The target was a tetratricopeptide repeat-containing protein from Salinibacillus kushneri, possibly one domain of it.

Target sequence: MYALSFLGTFCLSLGQLDESISNYSRVIKLAEETNMLDIKASSLMGKGKVLFKKELYNESLLLTQESYEIFLSIGSDDYHLLLHNIASIKMKIGDIRESLKFFNKCLEYYEKHDMYFNKASLQVMNYTKN

Starting binder, a nanobody numbered sequentially along its chain: DVQLVESGGGLVHPGGSLRLSCAASGRTLSILAMGWFRQAPGKDREFVAAIFWHAGITYYADSVQGRFTISRDNDKNSVYLQMNSLKPEDTAVYYCAAASNVRRVEDPDEYDYWGRGTQVTVSS

Modelled complex:
Amino acid sequence: MYALSFLGTFCLSLGQLDESISNYSRVIKLAEETNMLDIKASSLMGKGKVLFKKELYNESLLLTQESYEIFLSIGSDDYHLLLHNIASIKMKIGDIRESLKFFNKCLEYYEKHDMYFNKASLQVMNYTKN
Amino acid sequence: DVQLVESGGGLVHPGGSLRLSCAASGRTLSILAMGWFRQAPGKDREFVAAIFWHAGITYYADSVQGRFTISRDNDKNSVYLQMNSLKPEDTAVYYCAAASNVRRVEDPDEYDYWGRGTQVTVSS
């Protein structure tokens, strides 16, 4: 699975879109058979990006939304990567109001994560001083 | 916009069963989650169950786990709530909800669209 995931990403960086889709599709199938939800979600996201580059926006949206739902369901922080991708796809299909909602959630994630990191660092300093 | 129509409510004796239905219509392509919430008189609206539309993953409140089952029918844009082993505490108005932008399916503030509700009464 990791080799096929690498080939999918590598083919995309070389602009070999159909081969990239094929490699991601094989990973998705294997991840389903082995119940590896994190790998399935990552490969759905990758395939969604390739479909976006091919301007197949409706198909891209379906896979990207499934990836988002899986990442949320397993408690993965990687869900935030899908916020940007969903927003970009919705912008292309003309759903501007929904696109802005997803962009704003993406900004909220970075603010919360940054504030959490700063808050945790401050709490550690307070404990060490005492 | 999305319109949600609930059906299947009614009066039932304790230990009985009911099946609620919610049909979605309108601009349904962006729905990520659908769920059920309930509100008893004088109480806050509480989460019952939800389903992620594309992944098919389900969530339940602790109070209904093992008794209630949420399911979907993609062809009919519908969700169902099978309620078994009903208790008087399950008496409430049940609301169907849908979200196009959700992180926490149990949070009612995350849901954009709501049905009118259907009454479920569990009484002797």
């Amino acid at each position: 699975m990791y080799a096929l995931s690498f080939l999918g990403t590598f083919c995309l960086s070389l602009g070999q879109l159909d081969e990239s889709i094929s490699n991601y599709s094989r990973v998705i199938k294997l991840a389903e058979e082995t119940n590896m939800l994190d790998i399935k979600a990552s490969s759905l996201m990758g395939k969604g990006k390739v479909l976006f580059k091919k301007e197949l926006y409706n198909e891209s949206l379906l896979l990207t939304q499934e990836s988002y739902e899986i990442f949320l369901s397993i408690g993965s922080d990687d869900y935030h990567l899908l916020l940007h991708n969903i927003a970009s796809i919705k912008m292309k299909i003309g759903d501007i109001r929904e696109s802005l909602k997803f962009f704003n959630k993406c900004l909220e994630y970075y603010e919360k994560h940054d504030m959490y990191f700063n808050k945790a660092s401050l709490q550690v300093m307070n404990y060490t001083k005492n | 916009d999305v319109q949600l129509v609930e059906s299947g409510g009614g009066l039932v004796h304790p230990g009985g069963s009911l099946r609620l239905s919610c049909a979605a219509s309108g601009r349904t392509l962006s729905i990520l989650a659908m769920g059920w919430f309930r509100q008893a008189p004088g109480k806050d609206r509480e989460f019952v169950a939800a389903i992620f539309w594309h992944a098919g993953i389900t969530y339940y409140a602790d109070s209904v786990q093992g008794r209630f089952t949420i399911s979907r029918d993609n062809d009919k844009n519908s969700v169902y709530l099978q309620m078994n082993s009903l208790k008087p505490e399950d008496t409430a108005v049940y609301y169907c909800a849908a979200a196009s932008n959700v992180r926490r399916v149990e949070d009612p503030d995350e849901y954009d669209y709501w049905g009118r509700g259907t009454q479920v009464t569990v009484s002797s």

All structures and binding effects here are computed estimates that would need confirmation by experiment.

## Round 1: L29I

The starting nanobody served as the first template. Its L29, in CDR1, only grazed target Q65. With L29I introduced, the predicted verdict for binding was no change.

I29 brushed target N58 and Q65. Moving the branch point of a side chain so loosely engaged probably mattered little, and L29 was kept.

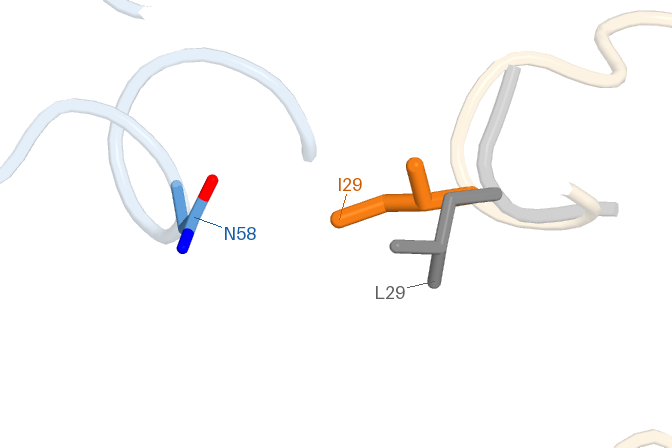
L29I beside target N58, with the old side chain in gray, the new one in orange and target residues in blue. The close-ups each come from a single predicted structure, whose polar contacts are dashed; the description keeps to bonds found in a majority of the models.

## Round 2: S30A/L32W

In CDR1, S30 lay at the fringe of target Q65, K90 and D95, while L32 nestled against target Q65, Y68 and F102. Comparing S30A/L32W with the template, the predicted advantage went to the template.

The variant could not be placed reliably on the target. Tryptophan may have been too bulky for the space leucine filled, though the effect of S30A could not be separated out. Neither mutation was kept.

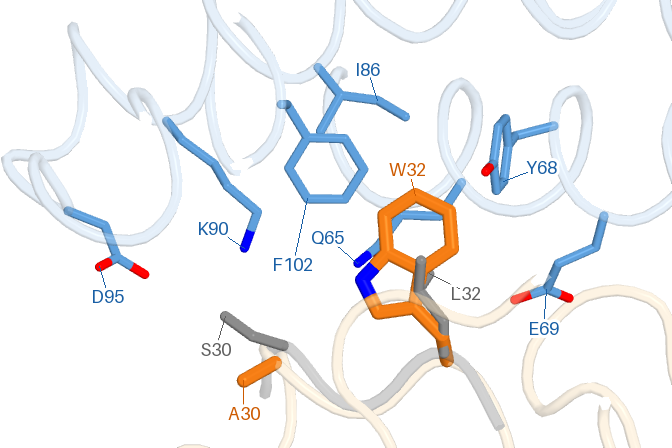
S30A/L32W with target Q65, Y68, K90, D95 and F102.

## Round 3: F52W

F52, in CDR2, rested against target E69 and L72. In terms of predicted binding, F52W was a large improvement over the template.

W52 had the same partners. Its broader ring probably covered more of the leucine and of the glutamate's nonpolar stem, improving an existing fit. This variant became the template.

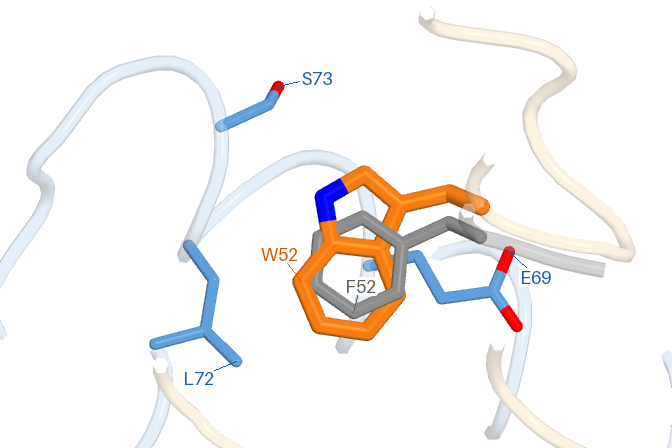
F52W with target E69, L72 and S73.

## Round 4: Y59I

In the new template, Y59 of CDR2 made only glancing contact with target S73. Following Y59I, the modelled complex showed essentially unchanged binding.

I59 had no consistent contact with the target, suggesting that the tyrosine had contributed little. The template stayed as it was.

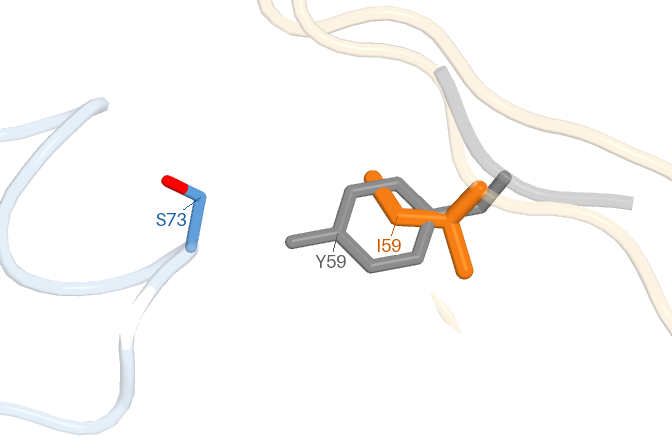
Y59I near target S73.

## Round 5: L29Y/H54K

L29 now leaned on target L61. H54, in CDR2, lay against target Q65, E66 and E69, with hydrogen bonds to Q65 and E69 and a backbone hydrogen bond to E69. The L29Y/H54K change seemed to do nothing for predicted binding.

Y29 kept target L61, reached I93 and hydrogen-bonded to D95. K54 added target L62 and retained the histidine's contacts except for the side-chain bond to E69. Binder N101 also gained a hydrogen bond to target K105. Gains and losses may have cancelled, and the pair was set aside.

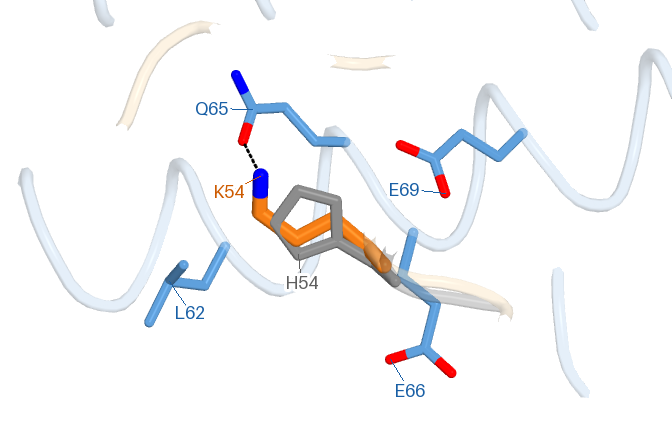
H54K with target L62, Q65, E66 and E69.

## Round 6: S30G/S100D

S30 hydrogen-bonded to target K90, and S100, in CDR3, skimmed target F102. For S30G/S100D, predicted binding to the target was higher.

G30 only brushed target Q65 and K90, while D100 sat near the like charge of target E98. These contacts did not explain the gain. Glycine may have let CDR1 settle more comfortably, but neither mutation was tested alone. Both entered the template.

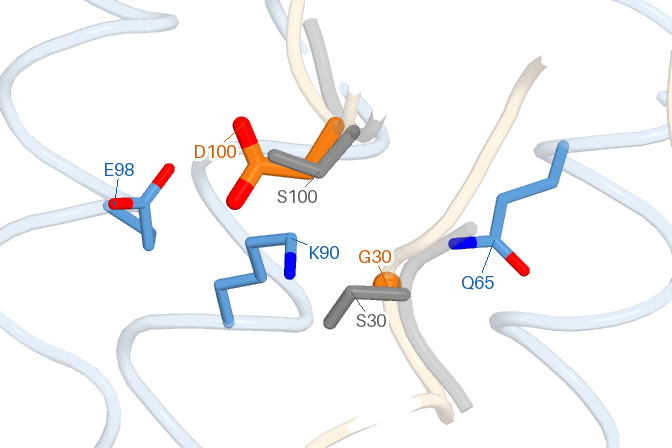
S30G/S100D with target Q65, K90 and E98.

## Round 7: A55P/Y59F

A55, in CDR2, made a backbone hydrogen bond to target E69, and Y59 lay just within reach of target S73. With A55P/Y59F introduced, the predicted verdict for binding was severe impairment.

No dependable binding arrangement emerged. Proline lacks the backbone NH needed to donate a hydrogen bond, and its ring could have crowded the site. It was the likelier cause, since position 59 had tolerated isoleucine, but it was not isolated. Both mutations were dropped.

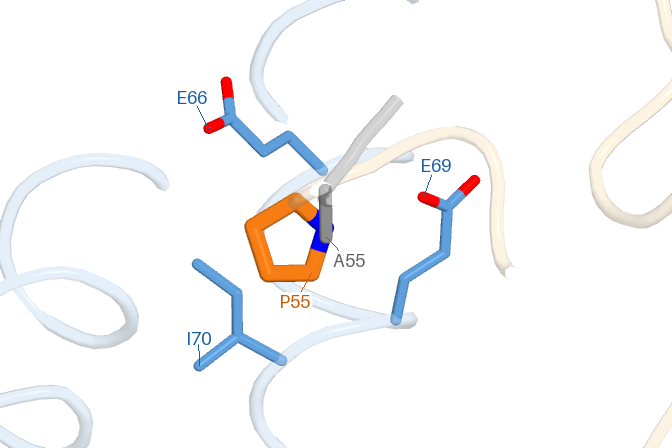
A55P laid onto the earlier design's pose, with target E66, E69 and I70.

## Round 8: G30P/H54L

G30 was in faint contact with target Q65 and K90, and H54 held its hydrogen bonds to target Q65 and E69 while lying against E66. Between G30P/H54L and the template, the template had a large predicted advantage.

P30 grazed target Q65. L54 lay along target L62, Q65, E66 and E69 and kept the backbone bond, but could form no side-chain hydrogen bonds. Binder L29 also lost target L61, and binder V102 lost its backbone bond to target Y68. A stiffened CDR1, a nonpolar residue among polar partners, or both could have been responsible. The template was retained.

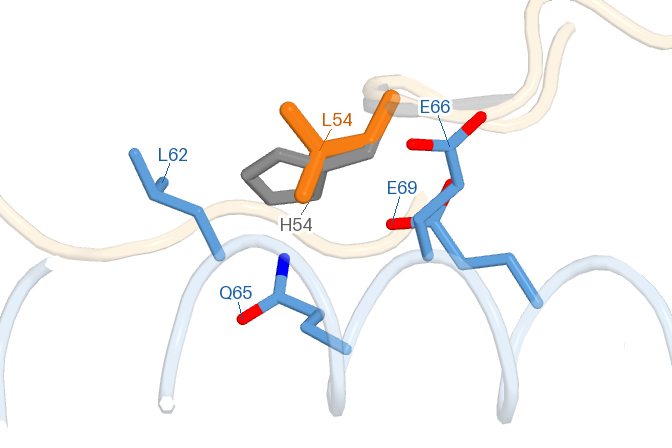
H54L with target L62, Q65, E66 and E69.

## Round 9: H54R/R103E

H54 still sat against target Q65, E66 and E69. R103, in CDR3, lay against target Y79 and hydrogen-bonded to it. In terms of predicted binding, H54R/R103E was an improvement over the template.

R54 stretched across target L62, E66 and E69, keeping the backbone bond to E69 but not the histidine's side-chain bonds. E103 contacted target L72 and Y79 and formed a salt bridge with K105. Binder L29 gained target L62, and binder W53 gained a backbone bond to target E69.

Both mutations plausibly improved the charge match, placing arginine near glutamates and glutamate near a lysine. Their separate shares were unknown, and they were carried forward together.

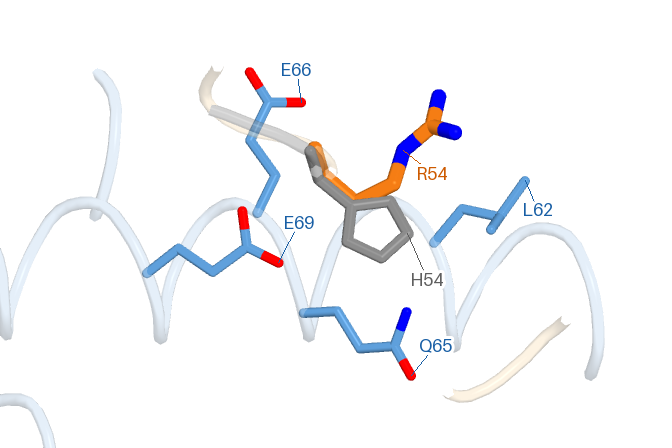
H54R with target L62, Q65, E66 and E69.

## Round 10: L29I/L32V

L29 now rested on target L61 and L62 and made a backbone bond to Q65. L32 fitted among target Q65, Y68, E69 and F102. Following L29I/L32V, the modelled complex showed greatly impaired binding.

I29 contacted only target N58. V32 kept target Q65 and E69 but lost the aromatic Y68 and F102, and binder Y59 lost its packing against target S73. Valine was probably too short to reach the rings. L29I had been neutral in round 1, but L29 had since gained contacts, so either mutation could have contributed. Both leucines stayed.

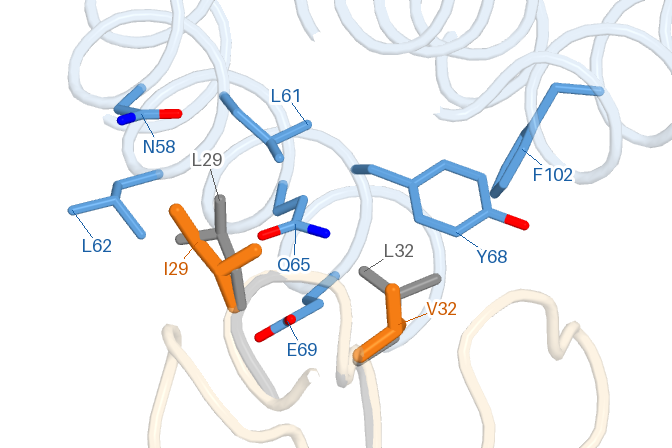
L29I/L32V with target N58, L61, L62, Q65, Y68, E69 and F102.

## Round 11: G30S/R54I

G30 lay at the edge of target Q65 and K90, and R54 spanned target L62, E66 and E69, with a backbone bond to E69. The G30S/R54I change seemed to hurt predicted binding badly.

S30 grazed target K90 and E98. I54 kept the backbone bond and touched target Q65, E66 and E69. Binder I31, I57 and Y59 gained contacts, but L29 lost its hold on target L61, L62 and Q65. Removing a positive charge beside the glutamates was a plausible cause, although the pair also undid the earlier S30G. Neither mutation was adopted.

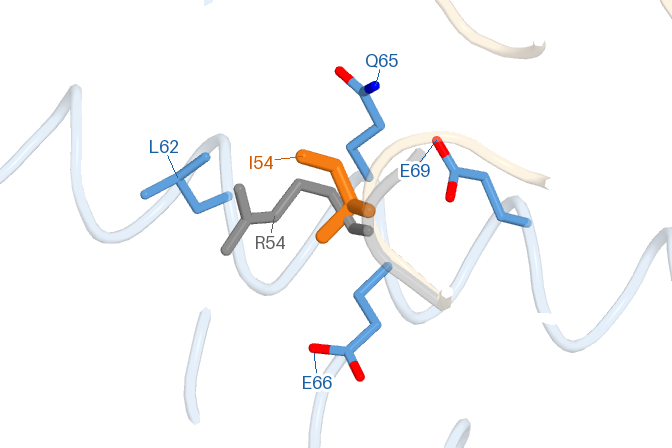
R54I with target L62, Q65, E66 and E69.

## Round 12: D100F

D100 sat close to target E98, another negative charge. For D100F, predicted binding to the target was steady.

F100 made only light contact with target K90, E98 and F102. Binder I31 gained a backbone bond to target Q65, while binder L29 and W53 lost theirs to target Q65 and E69, and L29 left target L62. Any relief of repulsion may have been offset, or this position may simply have mattered little. D100 remained.

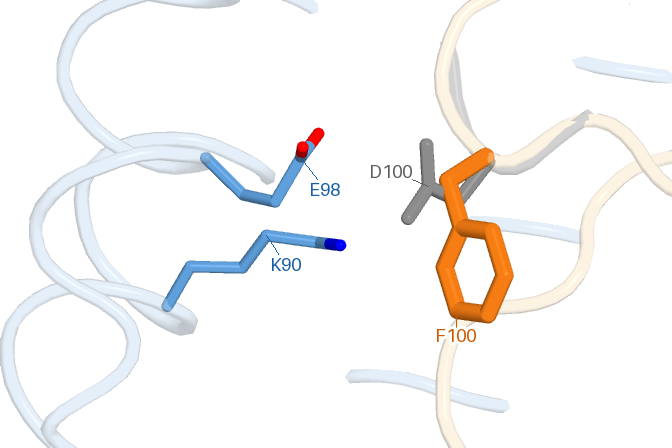
D100F with target K90 and E98.

## Round 13: R27V/L29R

R27, in CDR1, formed a salt bridge with target D95, while L29 lay on target L61 and L62 with its backbone bonded to Q65. With R27V/L29R introduced, the predicted verdict for binding was no change.

V27 had no lasting target contact, but R29 took over the salt bridge to D95, touched target I93 and kept the backbone bond. Binder R54 also gained packing and a hydrogen bond with target Q65. The relocated charge apparently helped make up for what was lost. The template was unchanged.

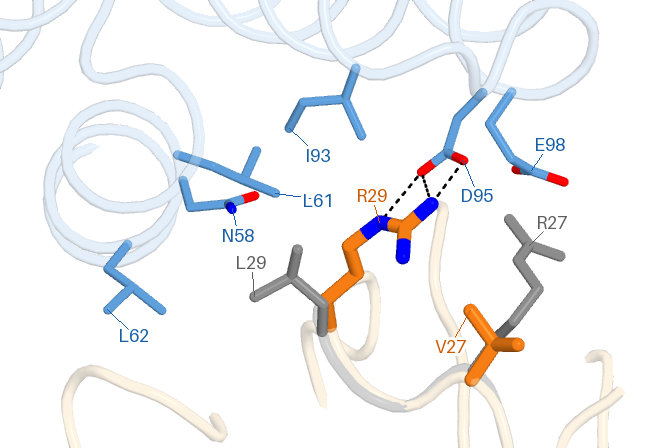
R27V/L29R with target L61, L62, I93 and D95.

## Round 14: A55K

A55 contacted the target through its backbone bond to E69. Set against A55K, the template held a large predicted advantage.

The variant found no convincing position on the target. Lysine can still donate a backbone hydrogen bond, and its charge might suit the nearby glutamates, so the likelier problem was too little room for a long side chain. A55 was kept.

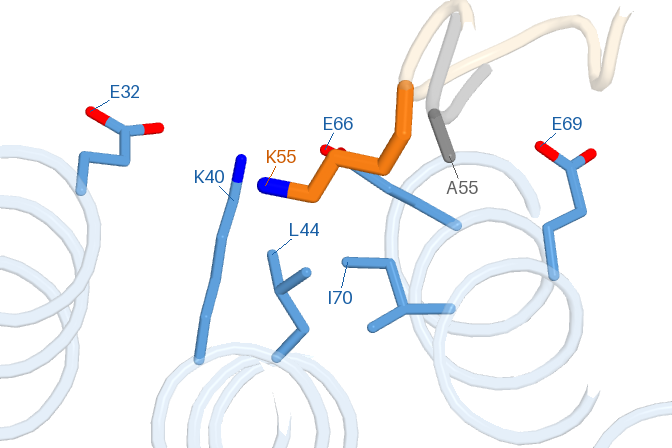
A55K laid onto the earlier design's pose, with target K40, E66, E69 and I70.

## Round 15: R54S/A55M

R54 lay across target L62, E66 and E69, and both it and A55 made backbone bonds to E69. In terms of predicted binding, R54S/A55M was a large step backward from the template.

The complex could not be modelled with confidence. Serine gave up arginine's reach and charge, while methionine added bulk where lysine had fared poorly. Either could have disrupted CDR2, and both were discarded.

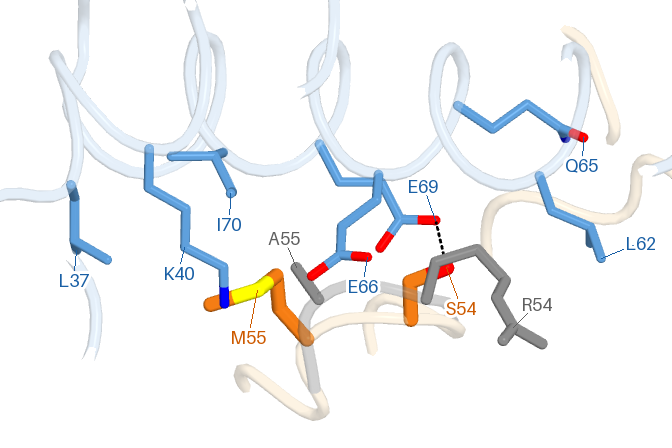
R54S/A55M with target L62, Q65, E66, E69 and I70.

## Round 16: R27K

R27 was paired with target D95 in a salt bridge. Following R27K, the modelled complex showed about the same binding.

K27 preserved the bridge, suggesting that either positive side chain could serve. Binder G30 gained a backbone bond to target Q65, and binder Y59 eased away from target S73. The template kept R27.

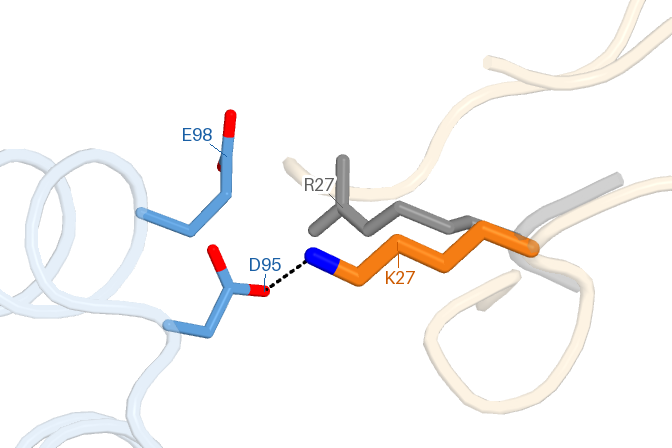
R27K with target D95 and E98.

## Round 17: A55R/V102Q

A55 and the CDR3 residue V102 made backbone bonds to target E69 and Y68, respectively. The A55R/V102Q change seemed to hurt predicted binding severely.

The binder's placement became uncertain. Crowding by R55 would fit the earlier replacements of this alanine, though V102Q was never tested alone and may have contributed. Neither was retained.

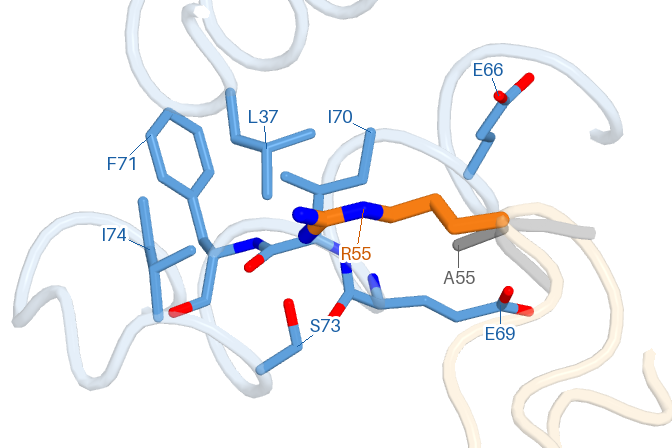
A55R laid onto the earlier design's pose, with target E66, E69, I70 and S73.

## Final design

The best design was the template from round 9, carrying S30G/F52W/H54R/S100D/R103E. It had a confidently modelled interface and was predicted to bind far better than the start.

Final sequence: DVQLVESGGGLVHPGGSLRLSCAASGRTLGILAMGWFRQAPGKDREFVAAIWWRAGITYYADSVQGRFTISRDNDKNSVYLQMNSLKPEDTAVYYCAAADNVERVEDPDEYDYWGRGTQVTVSS

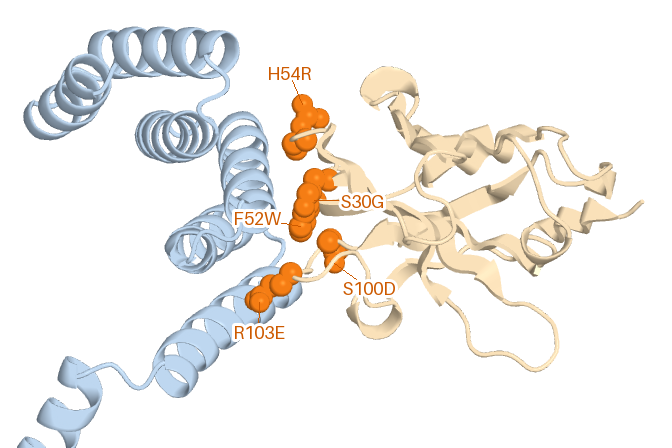
The whole final complex, with the target in pale blue, the binder in pale orange and side chains that differ from the start as orange spheres.

## What the predictions favor for this target

The modelled interface centered on the target helix bearing Q65, Y68, E69 and L72. The predictions favored a broad aromatic side chain at binder position 52, against target E69 and L72; F52W was the only gain traced to a single mutation. Binder residues 53 to 55 held target E69 through their backbone, and V102 did the same with target Y68. Position 55 appeared to need a small residue, since every variant with proline, lysine, methionine or arginine there lost its predicted placement.

Evidence from paired mutations favored a positive or hydrogen-bonding side chain at binder position 54, near target E66 and E69, with arginine in the best design. It also favored glutamate at 103, facing target K105, leucine at 32, against target Y68 and F102, and glycine at 30. Variants carrying leucine, isoleucine or serine at 54, tryptophan or valine at 32, or proline at 30 all fared worse, making these choices to avoid.

Binder positions 59 and 100 looked permissive, and the positive charge facing target D95 could come from position 27 or 29. Overall, the predictions favored close packing and matched charges around the central helix, without crowding the CDR2 backbone where it met target E69.